A lone arginine stood out on this site, the only firmly positive side chain on a surface otherwise rich in phenylalanines, prolines and exposed backbone. The target was a DUF3179 domain-containing protein from an Anaerolineales bacterium (possibly just one domain of it), and the binder was an 81-residue minibinder. Every structure and every effect on binding described here came from calculation, with none measured at the bench.

Target sequence: MDTSIHSVPLTEIYFDPFRTTNRAVRLSDAAPDLIHQLRDAFPPIYSPIFESAAAADDWLDSNDLIVGYADGNAAFAYPVRILNFHEIISHEVNGRAVMATYCPLCRSGIVYDRTVNGEMLLFGNTSALYESDMVMLDHQTGSYWMQVSGEAIVGTLTGTRLTSLPARTPL

Starting binder: MEVLKGEDKSYKSYLKQKEKEFLKILKEIASDKELKELFKNADTVEDYIKAYDILLEKAKTQEQKKVILQYAIFKIMNFQQ

Predicted structure:
């Protein structure tokens, strides 16, 4: 990761693995071992498995929050109950590289097109926060991206912005 | 419509799954006596953080450290609920 390129102060990006504040470590002070150990500690789902809405009725109730995405006849629901443990779900829908993201701290769910400059990027979790929102990385360059804005803030892709896709409540 | 499938849908169930992974790693890095002594009087969040730090120092591989950190994160979050 190239930390010489950044759009936000590196002192304002924190690793807070225990979410207790007394063990938060600024990116500017973080040892490479810590950064590596925290990568995907909240494990993304890189190969999600889906089931029918009828099957999901056995455990999903009407009060569960969901993130939704539809493209043509393809429709997907990503329950927040599952996203709280994984935060990032990557798959392809009708040839589009898609990721569903959810930040539990800010309760923000956003679906992104993960194609950047013609390349399908794959995103991982950093366990880092900026302004109380989760920070993701792309495995191709190791750049850090804010989940809420889709903007790269550290690394070679700094200033690039992901395209958000319309989130929908599945029927 | 397709719904993302998960193995465990509750925080406590997910934590129990991570506990199994954690205990497997612990058998590789410490004896039962050492583990019992380490957690013997742990009561506060800070006590548990100190215990996890000791386990991280005993870990020999990055995979072992990652499993310990992942369990510790989820355990501490449950402690504060």
């Amino acid at each position: 990761m190239d930390t010489s390129i950044h759009s936000v102060p590196l002192t304002e990006i924190y690793f807070d693995p225990f979410r207790t504040t007394n063990r938060a470590v600024r990116l500017s002070d973080a040892a490479p071992d810590l950064i590596h150990q925290l990568r995907d500690a909240f494990p993304p789902i890189y190969s999600p498995i889906f089931e029918s809405a009828a099957a999901a009725d056995d455990w999903l109730d009407s009060n569960d929050l969901i993130v939704g995405y539809a493209d043509g006849n393809a429709a997907f629901a990503y329950p927040v109950r599952i996203l709280n443990f994984h935060e990032i779900i990557s798959h392809e829908v009708n040839g589009r590289a898609v990721m569903a993201t959810y930040c539990p701290l800010c309760r923000s769910g956003i679906v992104y097109d993960r194609t950047v400059n013609g390349e399908m990027l794959l995103f991982g979790n950093t366990s880092a926060l900026y302004e109380s929102d989760m920070v993701m990385l792309d495995h191709q360059t190791g750049s850090y991206w804010m989940q809420v804005s889709g903007e790269a803030i550290v690394g070679t892709l700094t200033g690039t912005r992901l395209t958000s896709l319309p989130a929908r409540t599945p029927l | 419509m397709e719904v993302l499938k998960g193995e465990d849908k509750s925080y406590k169930s997910y934590l129990k799954q991570k506990e199994k992974e954690f205990l497997k790693i612990l058998k590789e890095i410490a004896s039962d006596k050492e583990l019992k002594e380490l957690f013997k009087n742990a009561d506060t969040v800070e006590d548990y953080i100190k215990a996890y730090d000791i386990l991280l120092e005993k870990a020999k591989t990055q995979e072992q450290k990652k499993v310990i950190l992942q369990y510790a994160i989820f355990k501490i979050m449950n402690f504060q609920q």

In the starting model, the binder's N-terminal strand paired with the target's backbone around Glu51 and Ala77. Its third helix faced that arginine, Arg23, and its fourth lay across target Phe18, Phe42 and Phe85. Each mutant was compared with the baseline, meaning the best design up to that point.

The first mutant combined Lys5Tyr with Gln70Val and was predicted to bind more weakly. Binder Lys5, just past the strand, had made a backbone hydrogen bond to target Ile49 and lain along Phe50 and Glu51. Gln70, on the fourth helix, had rested against target Ala41. The mutant could not be placed reliably, so its contacts were unknown. Losing a positive charge beside the target's glutamate was one plausible cost.

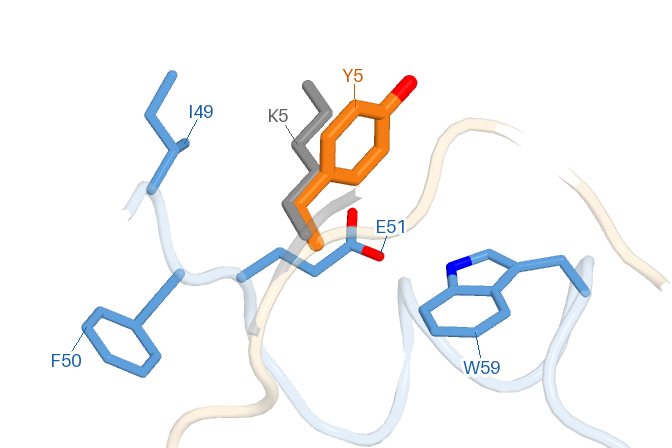
Lys5Tyr near target Ile49, Phe50, Glu51 and Trp59, with the old side chain in gray, the new one in orange and target residues in blue. The close-ups each come from a single predicted structure, whose polar contacts are dashed; the discussion ignores those that don't recur across predictions.

With Lys5Leu and Gln70Tyr, predicted affinity decreased, and again no trustworthy binding arrangement emerged. As before, long, flexible, polar side chains had given way to greasier ones, which may have suited the neighborhoods of target Glu51 and Ala41 poorly. Since both positions changed together each time, neither could be blamed alone. The starting design remained the baseline.

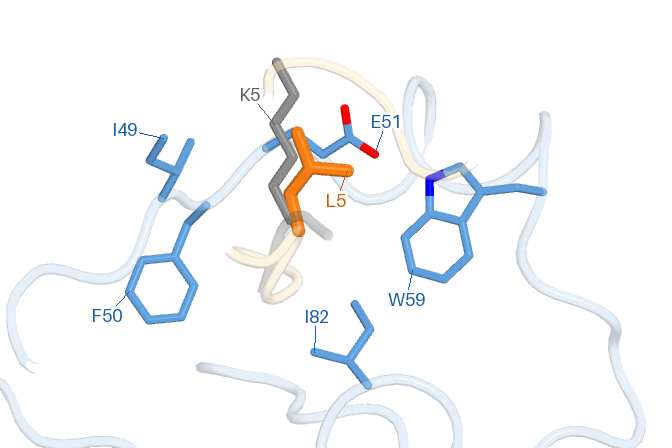
Lys5Leu with target Ile49, Phe50, Glu51, Trp59 and Ile82.

Asp53Glu together with Ile73Val made the modelled interaction stronger. On the third helix, Asp53 had formed a salt bridge with target Arg23; glutamate, one methylene longer, kept the bridge and also lay against the arginine. On the fourth helix, Ile73 had touched target Pro17 and Phe42, and the smaller valine reached Phe18 as well, perhaps by letting the helix settle closer. Elsewhere, binder Lys5 gained a salt bridge to target Glu51 and Gly6 a backbone hydrogen bond to target Ile49, while binder Lys9 left Trp59 and Tyr14 left Phe85. Both mutations went into the baseline.

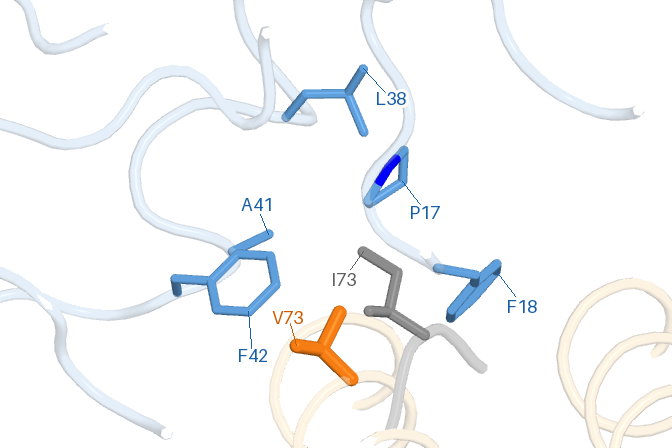
Ile73Val among target Pro17, Phe18, Leu38, Ala41 and Phe42.

Val3Ala plus Ala72Pro was expected to hurt badly. Binder Val3 had hydrogen-bonded through its backbone to target Glu51 and filled the space by Ala53, Ala56 and Pro79, while binder Ala72 had sat against target Phe18. The mutant's placement was too uncertain to read, but chemistry suggested two problems. Alanine is smaller than valine and less inclined to form a strand, and a proline in mid-helix removes a backbone hydrogen bond and tends to cause a kink.

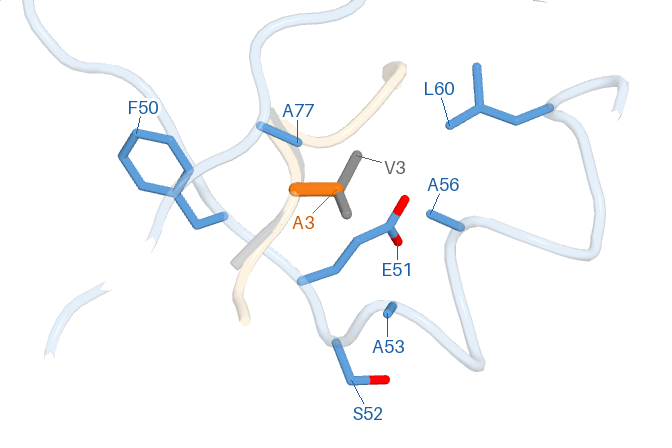
Val3Ala with surrounding target residues, including Glu51, Ala53, Ala56 and Ala77.

Predicted affinity fell sharply for Glu7Ala with Lys65Glu. In the binder's loop, Glu7 had touched target Ile45 and Ser47 and hydrogen-bonded to the backbone of Tyr46 and Ser47. Lys65, on the fourth helix, had leaned on target Gln37. Neither replacement held a consistent contact, and the bonds from binder Lys5 and Gly6 disappeared too, despite some new contacts elsewhere. Reversing the charge at position 65 may have been unhelpful near the target's acidic Asp33 and Asp40.

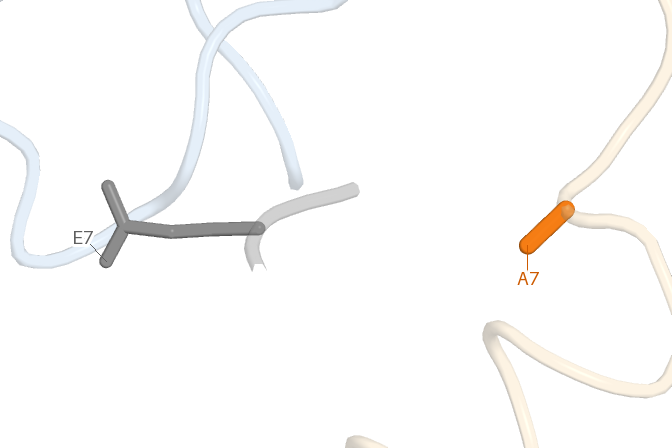
Glu7Ala, with the old binder overlaid on the new pose and no target residue near enough to draw.

The mutant carrying Glu46Asp and Leu56Pro was predicted to bind much more weakly. Both positions were on the third helix, where baseline Glu46 also formed a salt bridge with target Arg23 and Leu56 only grazed target Gln37. No dependable complex was obtained. Aspartate might have been too short for the bridge, but a proline disrupting the helix could equally have explained the result.

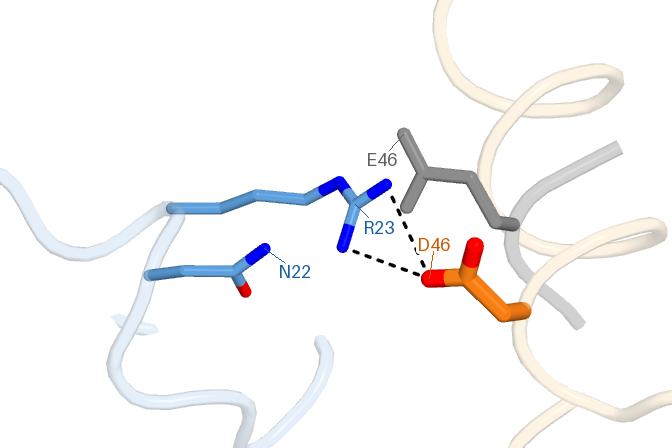
Glu46Asp beside target Asn22 and Arg23.

Pairing Lys9Arg with Ile49Leu weakened the modelled interaction. Binder Lys9, in the loop, had just brushed target Ile49, and arginine found no lasting partner. The binder's own Ile49, on the third helix, touched target Phe18 and Arg23, as did the leucine replacing it. Binder Tyr14 regained target Phe85, but Glu7 lost its hold on Tyr46 and Ser47, and Lys65 left Gln37. The mutated residues' own contacts explained little here.

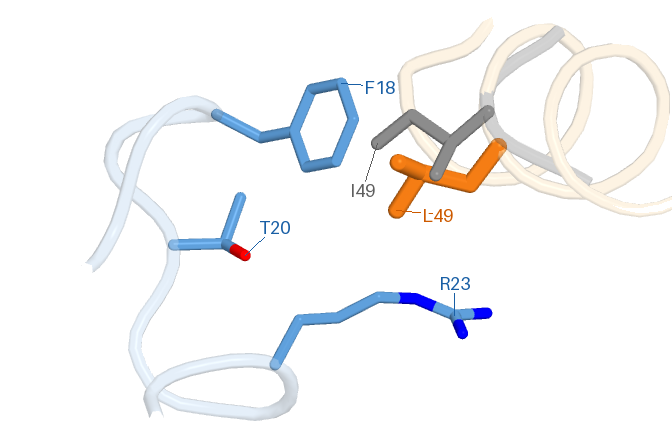
Binder Ile49Leu facing target Phe18, Thr20 and Arg23.

Gln70Lys and Met77Phe, both on the fourth helix, were together expected to hurt. Gln70 had hydrogen-bonded to the backbone of target Asp40 and touched Ala41 and Pro43; lysine kept only Ala41. Met77 had lain between target Phe42 and Phe85, whereas phenylalanine shifted to Asn84, Phe85 and Pro104. Binder Glu7 and Lys66 also lost hydrogen bonds to the target backbone. The lost polar contacts could have accounted for the decline, leaving the ring's own effect unclear.

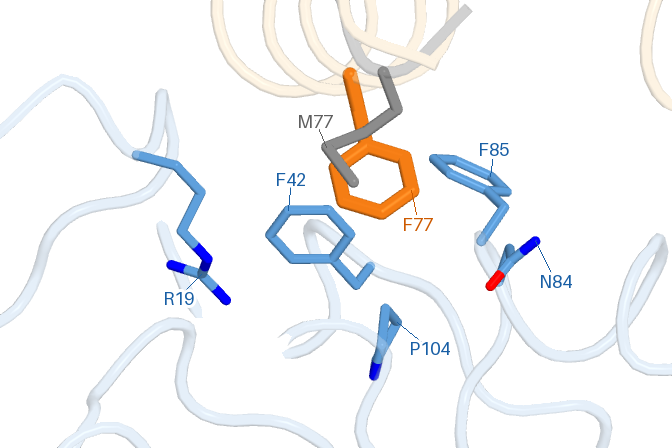
Met77Phe with target Arg19, Phe42, Asn84, Phe85 and Pro104.

Asp8Glu with Glu46Lys brought a large decrease in predicted affinity, and the binder had no well-defined position on the target. Loop residue Asp8 had only skimmed target Ser47 and Ile49, and its replacement kept the same charge. Glu46Lys was the likelier culprit, since it put a positive charge where a salt bridge to target Arg23 had been.

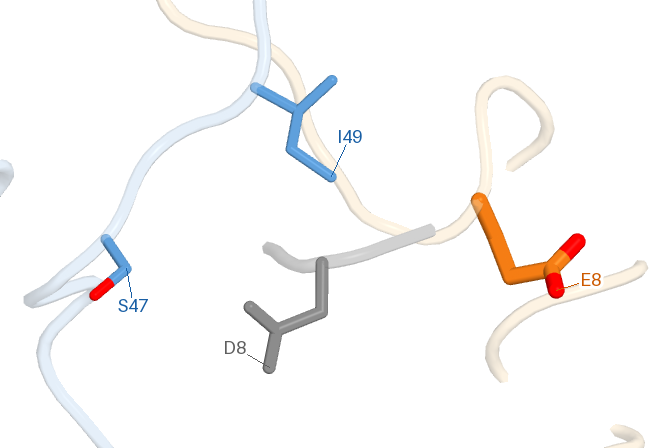
Asp8Glu near target Ser47 and Ile49, with the mutant overlaid on the earlier design's pose.

The double loop mutant Glu7Lys and Lys9Gln was predicted to bind more tightly. Lys7 gave up the contacts Glu7 had made with target Ile45, Tyr46 and Ser47. Gln9, however, did much more than the lysine before it, nestling against target Ile45 and Ile49, hydrogen-bonding to the backbone of that Ile49, and bonding to His86 through its own backbone. A neutral amide can both donate and accept hydrogen bonds, which plausibly suited exposed backbone flanked by hydrophobic side chains. Binder Gln62 also engaged target Asp33 and Gln37, and Tyr14 reached Pro43, though Leu4 lost some packing and Lys5 its salt bridge. Evidently the Glu7 contacts were replaceable. This became the baseline.

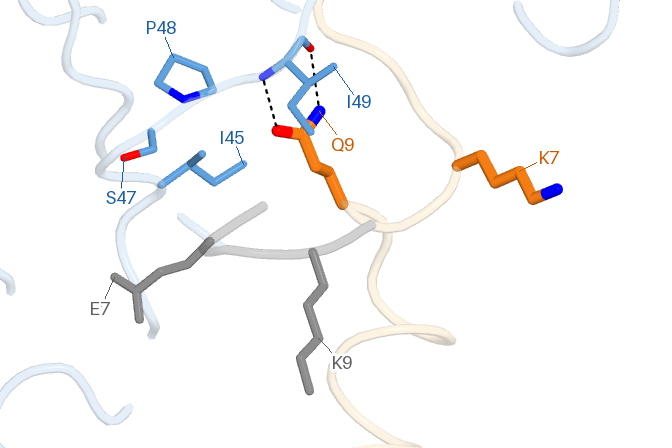
Lys9Gln and Glu7Lys near target Ile45, Ser47, Pro48 and Ile49, with the old binder overlaid on the new pose.

The modelled interaction became much weaker with Glu46Tyr and Gln81Leu. Tyrosine could not offer target Arg23 the negative charge that Glu46 had, and leucine replaced the polar C-terminal residue that had rested on target Phe85. Without a credible model of this complex, any benefit from a greasier residue beside that ring could not be judged.

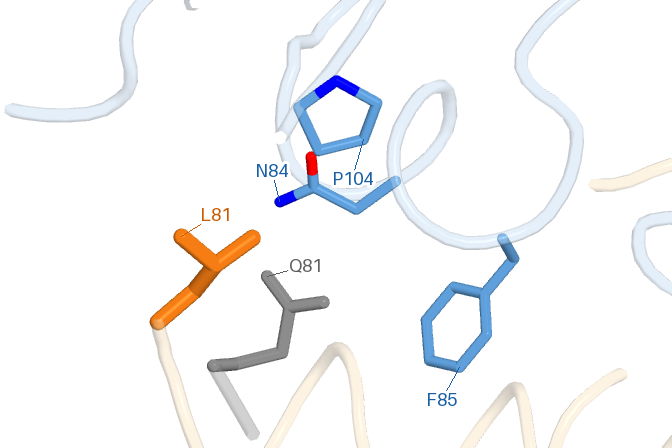
Gln81Leu near target Asn84, Phe85 and Pro104.

For Phe74Ala combined with Met77Phe, predicted affinity increased. Binder Phe74 had touched target Pro43 and Phe85, and alanine kept just Phe85. One helical turn along, Phe77 traded methionine's contact with target Phe42 for Asn84 while staying on Phe85. Binder Tyr14 picked up target Phe85 in place of His86, and Lys65 met Gln37 as Lys66 and Gln70 let go of it. Met77Phe had earlier appeared in a losing mutant that retained Phe74, so perhaps this patch took one ring from the helix more comfortably than two, although Gln70Lys clouded that comparison. Both mutations were carried forward.

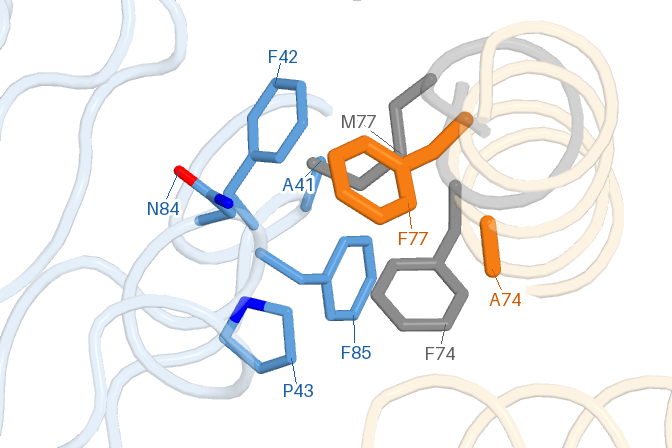
Met77Phe and Phe74Ala with target Ala41, Phe42, Pro43, Asn84 and Phe85.

Glu2Pro with Tyr14Met was predicted to loosen binding. In the strand, Glu2 had made backbone hydrogen bonds to target Ala75 and Ala77. Proline still touched target Phe50 and Phe76 but lost the Ala75 bond, as expected of a residue with no backbone NH. On the first helix, Met14 kept the tyrosine's contacts with target Pro43 and Phe85. Binder Gln70 gained hydrogen bonds to the target backbone, but the frayed strand pairing may have outweighed them.

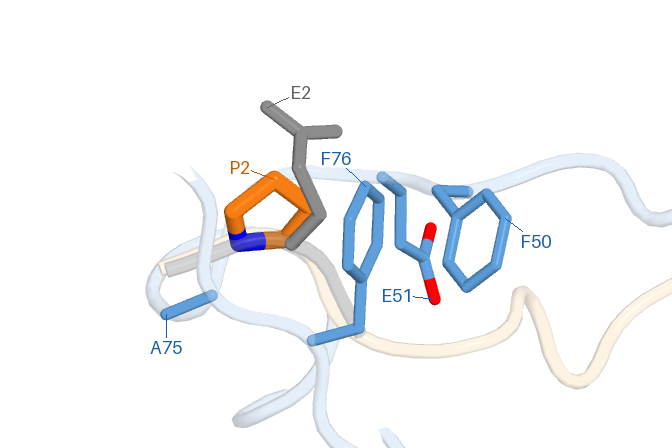
Glu2Pro alongside target Phe50, Glu51, Ala75 and Phe76.

Introducing Gln9Met and Glu46Leu lowered predicted affinity. Methionine, similar to glutamine in length but lacking its amide, kept none of the loop's contacts with target Ile45, Ile49 and His86. Leu46 made only glancing contact with target Asn22 and Arg23, with no salt bridge, and binder Val73 slipped off Phe18. Both mutations removed a polar interaction, and either could have been responsible.

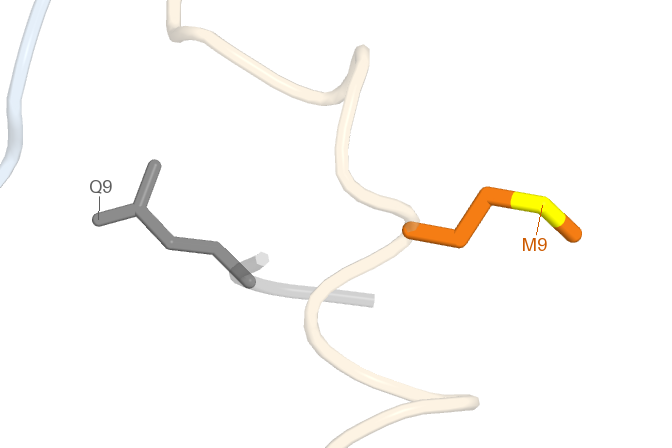
Gln9Met, with the old binder overlaid on the new pose and no target residue within drawing range.

Gln62Glu plus Val73Ala, on the fourth helix, gave a weaker modelled interaction. Gln62 had touched target Asp33 and hydrogen-bonded to Gln37, while glutamate put a negative charge right beside the aspartate. Val73 had fitted against target Phe18, Ala41 and Phe42, which alanine scarcely reached. If trimming isoleucine to valine had eased the fit, trimming further seemed to leave a gap.

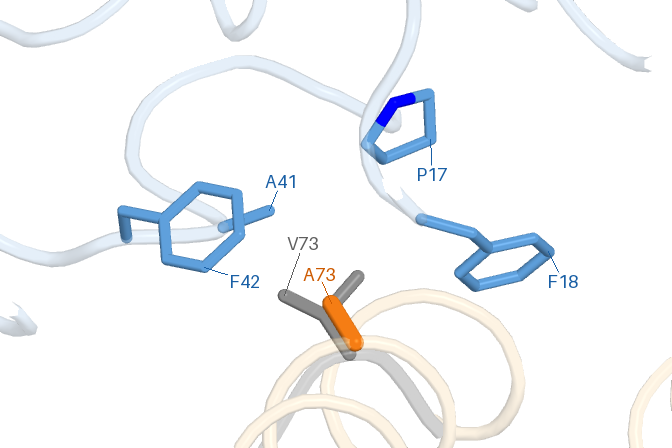
Val73Ala opposite target Pro17, Phe18, Ala41 and Phe42.

Glu46Lys with Phe77Met was expected to hurt severely. Lys46 lost the salt bridge to target Arg23 and found nothing stable in its place. Met77 returned to target Phe42 and Phe85, giving up Asn84. Methionine had served in earlier baselines, though never with Ala74, so the charge reversal was the stronger suspect without being isolated. The baseline stood.

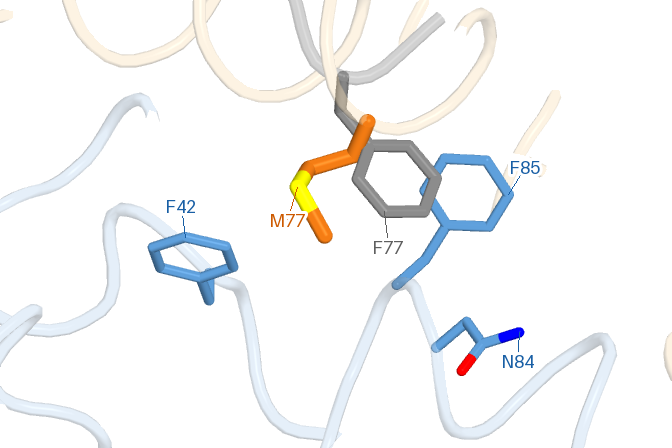
Phe77Met with target Phe42, Asn84 and Phe85.

The best design overall therefore carried Glu7Lys, Lys9Gln, Asp53Glu, Ile73Val, Phe74Ala and Met77Phe. It was predicted to bind far more tightly than the starting binder, and its interface was modelled with confidence.

Final binder: MEVLKGKDQSYKSYLKQKEKEFLKILKEIASDKELKELFKNADTVEDYIKAYEILLEKAKTQEQKKVILQYAVAKIFNFQQ

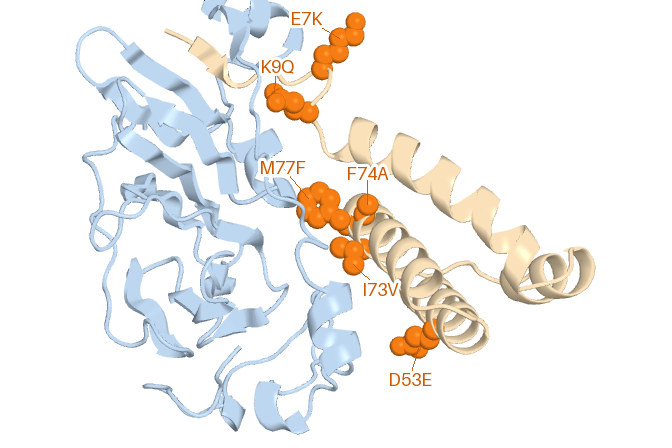
The whole final complex, with the target in pale blue, the binder in pale orange and side chains that differ from the start as orange spheres.

Because mutations always came in pairs, the lessons for single positions remained inferences. The predictions favored acidic binder residues at 46 and 53 around target Arg23, and every mutant that replaced Glu46 fared worse. They favored an intact N-terminal strand, with hydrophobic Val3 and Leu4 followed by Lys5, and a glutamine at 9 to meet the backbone of target Ile49.

On the binder's fourth helix, the preferred set was neutral, polar Gln62 and Gln70, lysine at 65, a medium-sized valine at 73 against target Phe18 and Phe42, and small Ala74 with aromatic Phe77 against target Phe85. The things to avoid were prolines in the strand or helices, positive charge facing target Arg23, negative charge near target Asp33, and greasy replacements for side chains that made salt bridges or hydrogen bonds.